The target was a HicB family protein from Acaryochloris marina.

Target sequence: MKYKGYESVVEFDANDQIFFGRVLGIRDVIAFDGQTADELKQSFHNVIDDYLADCQQVGKDPSQSK

Starting minibinder sequence: PPEWLKKRIYPKGGPGSYKIVFLDEVVEEIRKRYSKPEDIAELMIEFAEEMRSSIEKMIFKQILKALVEDGLISEEQRKEILSHLQ

Backbone model:
Amino acid sequence: MKYKGYESVVEFDANDQIFFGRVLGIRDVIAFDGQTADELKQSFHNVIDDYLADCQQVGKDPSQSK
Amino acid sequence: PPEWLKKRIYPKGGPGSYKIVFLDEVVEEIRKRYSKPEDIAELMIEFAEEMRSSIEKMIFKQILKALVEDGLISEEQRKEILSHLQ
Repeated sequence: MKYKGYESVVEFDANDQIFFGRVLGIRDVIAFDGQTADELKQSFHNVIDDYLADCQQVGKDPSQSK
Repeated sequence: PPEWLKKRIYPKGGPGSYKIVFLDEVVEEIRKRYSKPEDIAELMIEFAEEMRSSIEKMIFKQILKALVEDGLISEEQRKEILSHLQ
């Protein structure tokens, strides 16, 4: 999935019946999950928005995928 | 496992959870508290035995990679720690 210039990969855990993912190409861990495609997409958007907000609050330049 | 590290690893509960982990901060906190690679590996084995969800395990694996990259544990120790995951 892609959002605001961030790219992620998603896997499915059949045992827990949950989708989970992480952002690619950066050292920090930006991870998210969801039980449905809509919930997964929302948690991905939420975690990226929070990452950007956290970086802005402390004056850190956010890392970019690539 | 210590509470200060749990707060860095475990996402908020509930469906649609997510987590941001600044790995430089986690590595530095571990470095301040532990001087020997053996003690760090023992800590991470305790975490591995408690891991429950796929998102927690994924975050944990990335932390181990950072510990190897920054020289706090060896690749052999990373493999041993991973053998404790379910």

Every structure and binding effect we discuss here was predicted by computation rather than measured.

## Trial 1: Positions 22 and 55

Let's begin with a double mutation in the binder, F22->W/I55->L. F22, in the loop after the binder's strand, rested against the target's Y51 and K60. I55, on the binder's fourth helix, covered target strand residues A31, F32 and D33.

Predicted affinity increased, and this design became the current lead, with both mutations carried forward. W22 stayed on target Y51 and traded K60 for D54 and C55, while L55 kept the isoleucine's partners. The broader ring may have covered the target helix better, but we could not divide the credit between the two mutations.

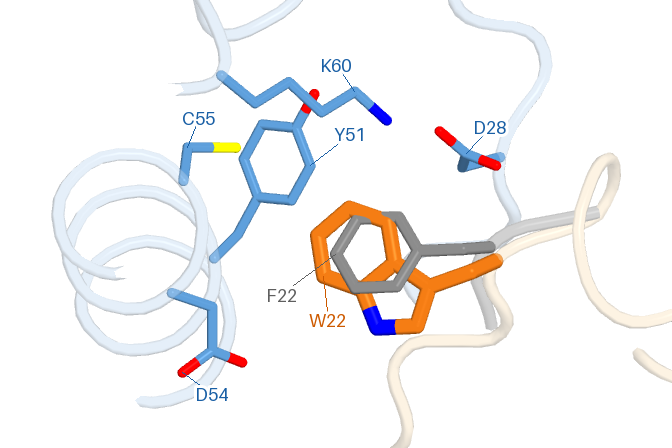
F22->W near target Y51, D54, C55 and K60, with the old side chain gray, the new one orange and the target residues blue. In every panel, a dashed line is a polar contact in that particular model; the text follows the consensus of the predictions, so the two can differ.

## Trial 2: Position 20

Next came I20->F, on the binder's strand, where isoleucine lay against V47, D50 and Y51 of the target helix.

Here predicted affinity decreased, so the current lead stood. The phenylalanine kept those neighbors and also reached target I30 and D54. Notice that touching more of the target was not enough: the ring probably fitted this space less comfortably than the branched side chain had.

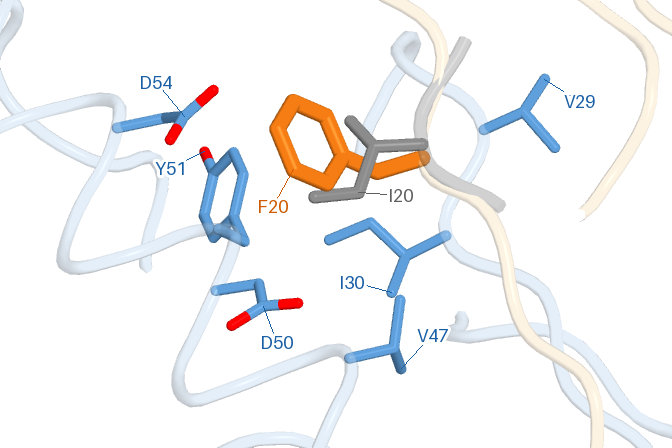
I20->F among target I30, V47, D50, Y51 and D54.

## Trial 3: Position 21

One step along the strand was V21->F. The valine met target V29 through both a backbone hydrogen bond and side-chain packing.

The result was a large decrease in predicted affinity. F21 preserved both links, but binder L23, L55 and M58 lost packing against target D28, D33 and G21, respectively. The bulky ring may have wedged neighboring parts of the interface apart.

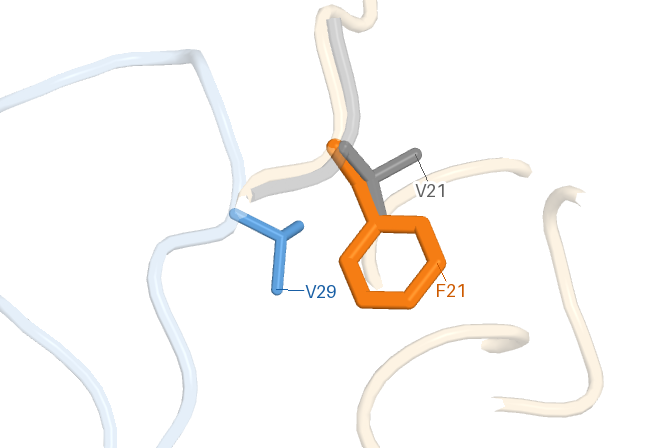
V21->F beside target V29.

## Trial 4: Position 62

Q62->E put a negative charge on the binder's fourth helix, where glutamine touched target R22 and V29. What would you expect?

Predicted affinity was essentially unchanged, and the mutation was not kept. E62 held both contacts and added a salt bridge to target R22. Charged groups give up favorable interactions with water when they pair, and that cost may have canceled the gain.

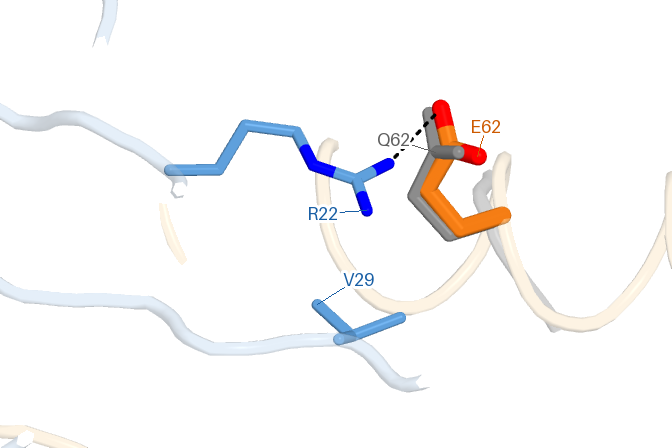
Q62->E with target R22 and V29.

## Trial 5: Position 55

On the same helix, L55->A trimmed the leucine that covered target A31, F32 and D33 down to a methyl group.

This decreased predicted affinity. A55 touched only target F20, and binder M58 and I59 came away from target G21 and A31, although binder residues 15 to 17 gained contacts. Alanine was probably too short to fill the space between the binder's helix and the target's sheet.

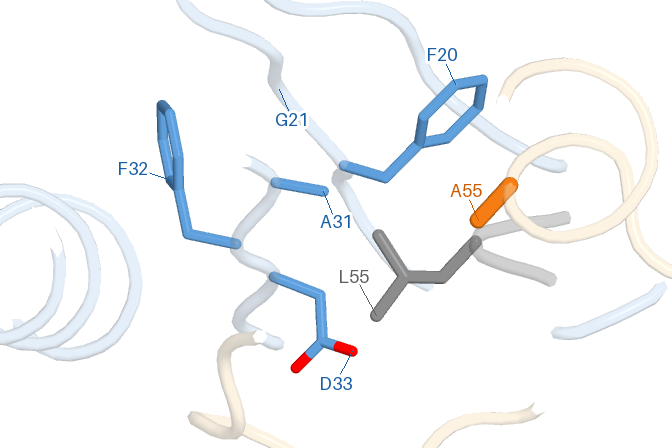
L55->A with target F20, A31, F32 and D33.

## Trial 6: Positions 19 and 22

Now consider K19->Q/W22->R. On the binder's strand, K19 paired its backbone with target A31, while W22 in the loop lay against target Y51, D54 and C55.

Relative to the current lead, predicted affinity decreased. Q19 maintained the backbone pairing. R22 formed salt bridges with target D28 and D54, but gave up the tryptophan's packing on the helix and sat near the target's positive K60. That exchange seemed the likelier cause, though the two mutations were not tested apart.

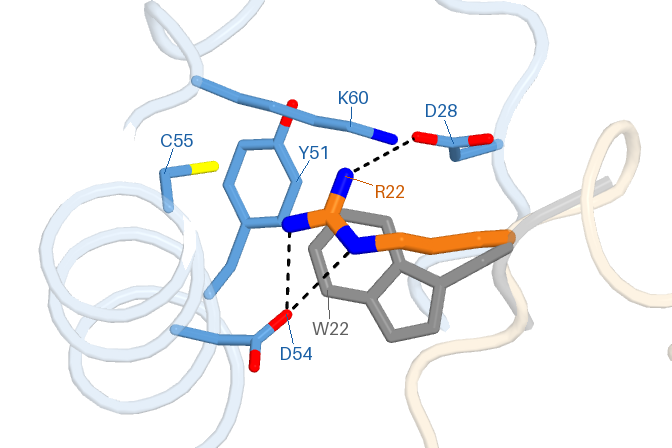
W22->R among target D28, Y51, D54, C55 and K60.

## Trial 7: Positions 15 and 21

P15->H/V21->M changed a binder loop proline that touched target Q35, together with the strand valine paired with target V29.

Predicted affinity decreased sharply. H15 found no lasting partner, whereas M21 retained the valine's contacts. Elsewhere, binder Y18 lost target S43, and binder L55 lost target D33, as it had with V21->F. That echo suggested crowding at position 21, but removing the proline could also have mattered.

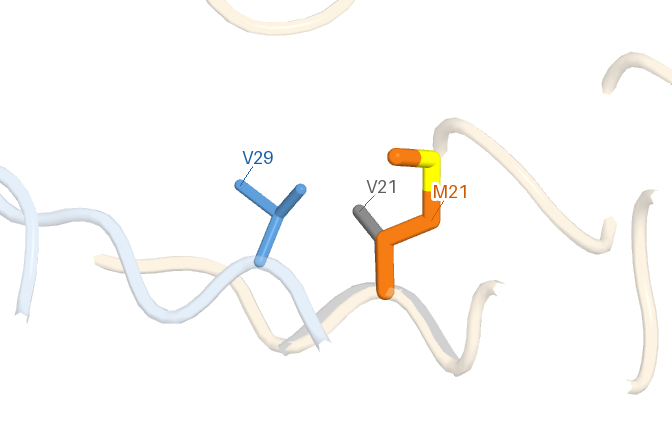
V21->M beside target V29.

## Trial 8: Position 18

Y18->F removed a hydroxyl from the binder's strand. The tyrosine nestled against target F32, S43, N46, V47 and D50, and hydrogen-bonded to D50.

We saw about the same predicted affinity, and the current lead kept its tyrosine. F18 lost target D50 but held the other neighbors. Apparently the hydrogen bond added little as long as the ring stayed in place.

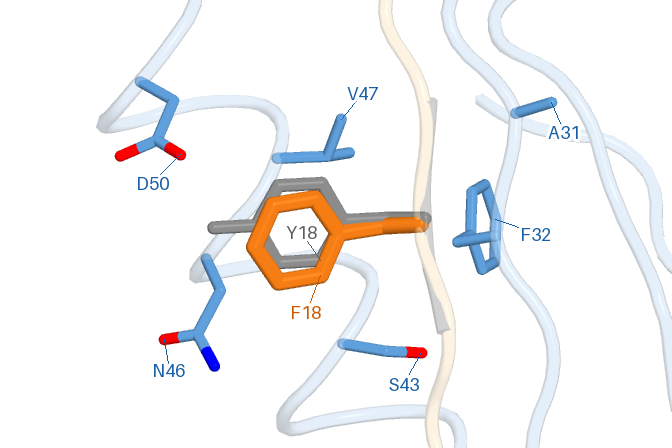
Y18->F with target F32, S43, N46, V47 and D50.

## Trial 9: Position 58

Back on the fourth helix, M58->K replaced a methionine that stretched across target F20, G21, R22 and A31.

A decrease in predicted affinity followed. K58 made a salt bridge to target E11, but of the earlier partners only F20 remained. Both side chains are long and flexible, yet lysine's charged tip probably drew it away from a patch better covered by something nonpolar.

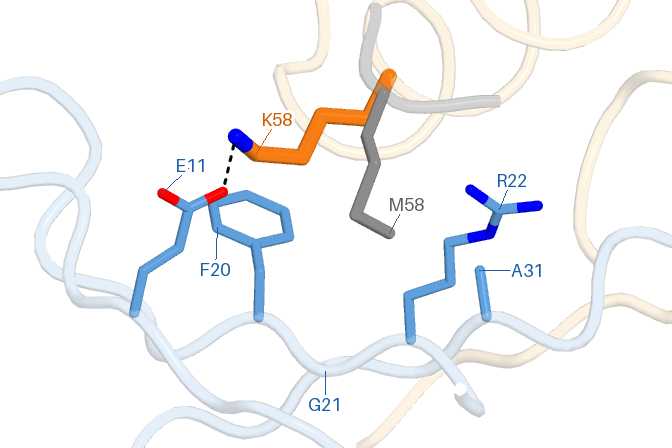
M58->K with target E11, F20, G21, R22 and A31.

## Trial 10: Position 16

G16->P altered the loop leading into the binder's strand. There, the glycine's backbone made a hydrogen bond to target D33.

With proline, predicted affinity increased, and the mutation joined W22 and L55 in the current lead. P16 gave up that hydrogen bond and settled against target E39. On either side, binder P15 gained target I18, and binder S17 added a hydrogen bond to target D33. Proline restricts the backbone far more than glycine does, so it may have held the loop in a shape suited to the target.

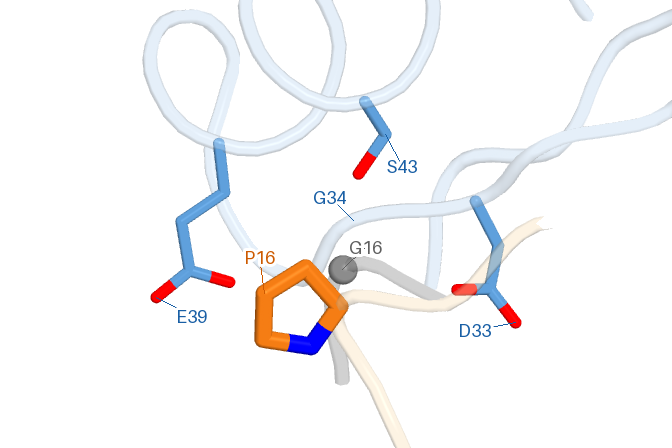
G16->P near target D33, G34, E39 and S43.

## Trial 11: Positions 15 and 55

Next was P15->R/L55->H. In the current lead, loop residue P15 touched target I18, D33 and Q35, and helix residue L55 covered target A31, F32 and D33.

Together they greatly decreased predicted affinity. R15 stayed on target I18 and formed a salt bridge with D33, while H55 touched target F20 and D33 but left A31 and F32. A polar ring was plausibly a poor substitute for leucine there, although the lost proline may have shared the blame.

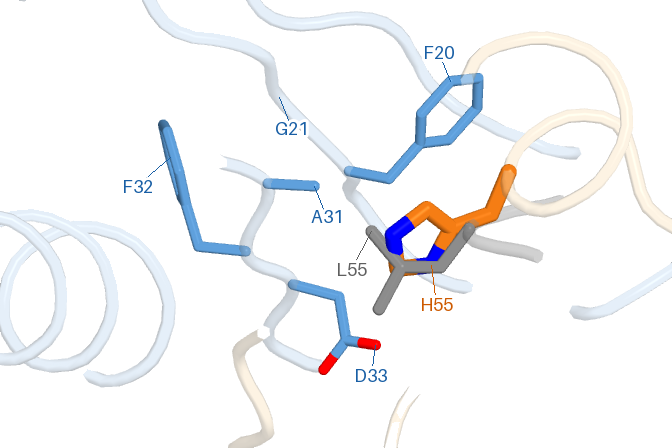
L55->H with target F20, A31, F32 and D33.

## Trial 12: Positions 17 and 70

S17->P/D70->F changed two separate parts of the binder. S17, on the strand, hydrogen-bonded to target D33 through backbone and side chain, and D70, on the fourth helix, formed a salt bridge with target R27.

Predicted affinity decreased steeply. P17 kept a backbone bond to target D33 and gained one to S43, and F70 leaned on target R27. However, binder P15 and P16 let go of target I18, Q35 and E39. Proline lacks both serine's hydroxyl and its backbone NH, so it may have unsettled the start of the strand, though this pair alone could not establish that.

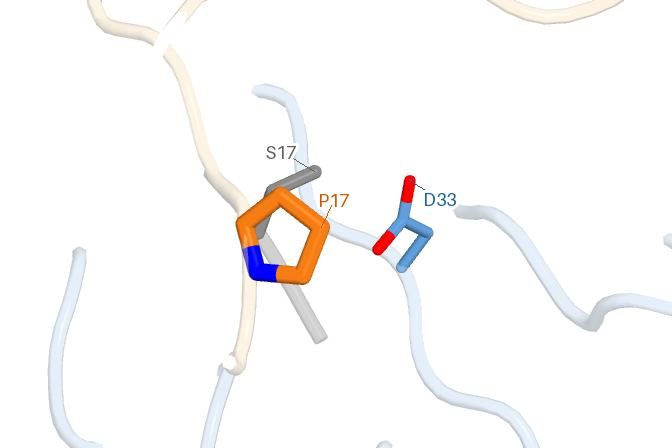
S17->P beside target D33.

## Trial 13: Position 70

D70->I then changed that helix position on its own, removing the aspartate that paired with target R27.

Predicted affinity hardly moved, and the current lead stayed as it was. I70 had no stable contact with the target, so the salt bridge appeared dispensable. This pointed toward S17->P as the problem in the previous trial, with the caution that isoleucine and phenylalanine need not behave alike.

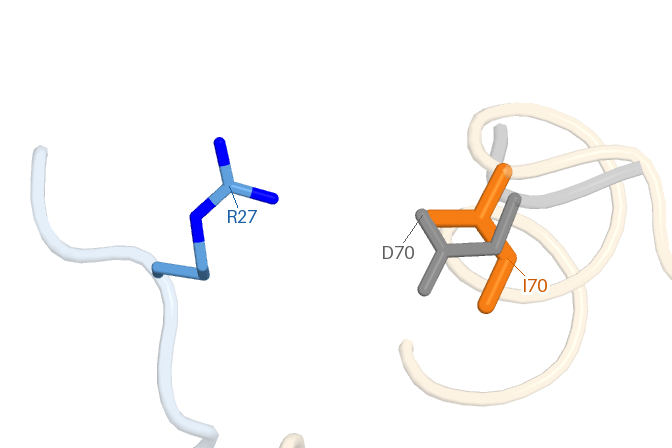
D70->I with target R27.

## Trial 14: Position 20

With I20->W, tryptophan replaced the binder's strand isoleucine, which sat against target V47, D50 and Y51.

The decrease in predicted affinity was large. Like phenylalanine, W20 added target I30 and D54. Meanwhile, binder W22 lost target Y51 and picked up V58 and K60. The oversized ring seemed to have pushed its own neighbor out of position.

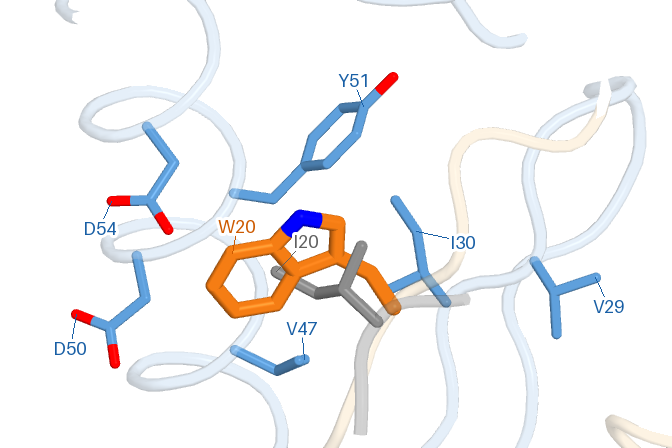
I20->W among target I30, V47, D50, Y51 and D54.

## Trial 15: Positions 18 and 66

Y18->D/A66->E introduced two acidic residues into the binder. Y18, on the strand, contacted target F32, N46, V47 and D50, whereas A66, on the fourth helix, only grazed target R27.

This pair decreased predicted affinity substantially. E66 formed a salt bridge with target R27, but D18 had no persistent partner, and the preceding loop lost contacts too. The likeliest explanation was the loss of the ring, perhaps compounded by repulsion from target D50, though an effect of E66 could not be excluded.

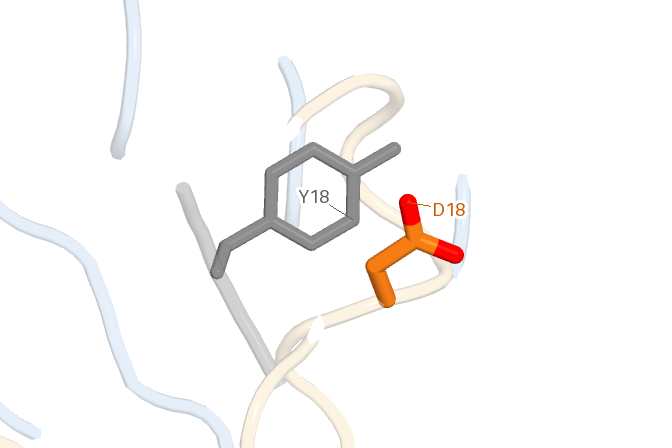
Y18->D, with the old binder laid onto the new pose and no target residue close enough to be drawn.

## Trial 16: Position 20

What about polarity on the strand? I20->N put an amide of roughly similar size where isoleucine met target V47, D50 and Y51.

Predicted affinity decreased by a wide margin. N20 left all of those partners and touched only target I30, and the binder's loop prolines lost contacts as well. Presumably this largely nonpolar site offered the amide little in return for shedding water.

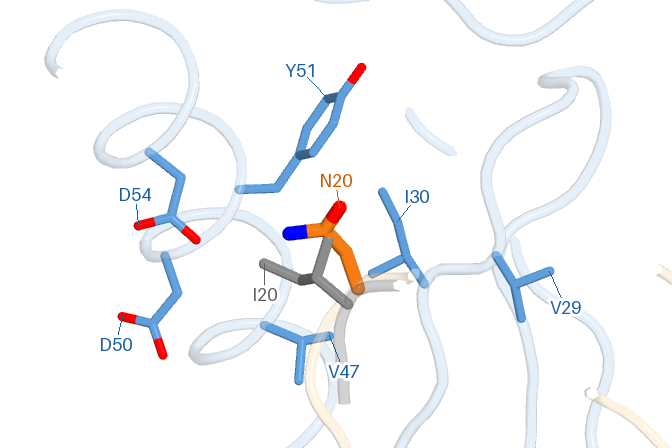
I20->N with target I30, V47, D50 and Y51.

## Trial 17: Positions 20 and 66

I20->A/A66->P shortened the strand residue lying on target V47, D50 and Y51, and replaced the helix alanine that brushed target R27.

Again we saw a large decrease in predicted affinity. A20 reached only target Y51, P66 rested on target R27, and binder P15 and P16 lost contacts. Alanine may have left a cavity, and proline may have strained the helix. Either or both could have been responsible.

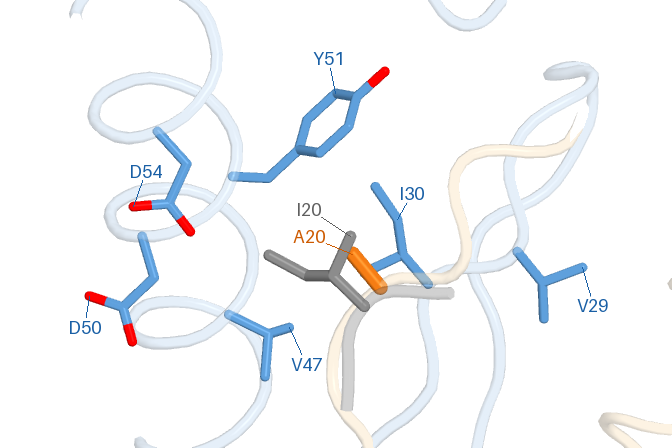
I20->A with target V47, D50 and Y51.

## Trial 18: Positions 20 and 23

I20->F/L23->F brought in two aromatic rings. Binder I20 faced target V47, D50 and Y51. L23, on the binder's second helix, touched target R27, D28 and V29, with a backbone hydrogen bond to D28.

Predicted affinity decreased markedly. Binder F20 gained target I30 and D54 but lost V47, while F23 kept the backbone bond and packed only against target V29. I20->F alone had cost less, suggesting an added penalty from F23, but that earlier trial had used a different lead.

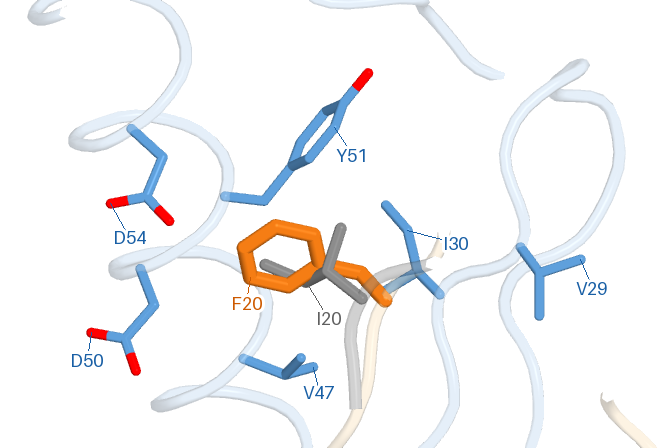
I20->F in the double mutant, with target I30, V47, D50, Y51 and D54.

## Trial 19: Position 18

Y18->I placed a branched hydrophobic residue on the binder's strand, where tyrosine lay against target F32, N46, V47 and D50.

The mutation strongly decreased predicted affinity. I18 merely skimmed target A31, and the binder's loop lost target I18, Q35 and E39. Since phenylalanine had been tolerated and aspartate had appeared in a much poorer design, the site probably needed the reach and flat face of an aromatic ring.

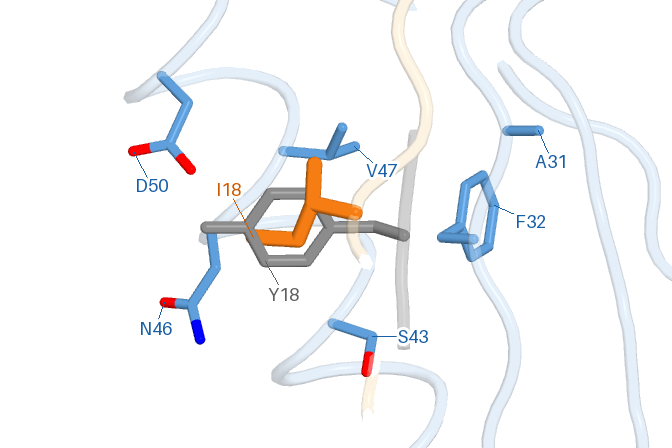
Y18->I with target A31, F32, N46, V47 and D50.

## What the predictions favored

The best design overall came from trial 10 and carried G16->P/F22->W/I55->L. Its predicted affinity was far higher than that of the starting design, and its interface was modeled with confidence.

Final sequence: PPEWLKKRIYPKGGPPSYKIVWLDEVVEEIRKRYSKPEDIAELMIEFAEEMRSSLEKMIFKQILKALVEDGLISEEQRKEILSHLQ

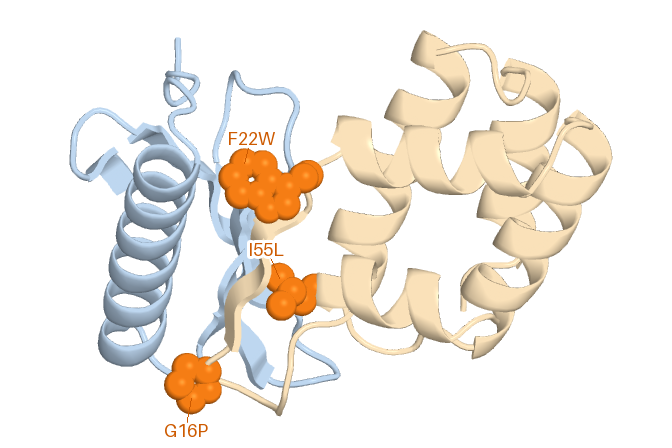
The whole final complex, with the target pale blue, the binder pale orange and the side chains that differ from the start as orange spheres.

So what should you take away? The predictions favored a binder strand whose backbone, at positions 17, 19 and 21, paired with target D33, A31 and V29. Along it, they preferred an aromatic ring at 18, isoleucine at 20 against the target helix, and a compact valine at 21. Proline suited position 16 in the loop leading in. Tryptophan at 22 and leucine at 55 helped as a pair, with L55 and M58 giving nonpolar cover to the target's sheet.

They disfavored larger or polar residues at binder position 20, extra bulk at 21, loss of the ring at 18, alanine at 55 and lysine at 58. Alanine at 20, proline at 17 or 66, and replacement of P15 were also suspect, though seen only in double mutants. No design that added a salt bridge increased predicted affinity, and removing the one at binder position 70 made little difference. Against this target, the predictions favored closely fitting nonpolar side chains around an undisturbed strand pairing.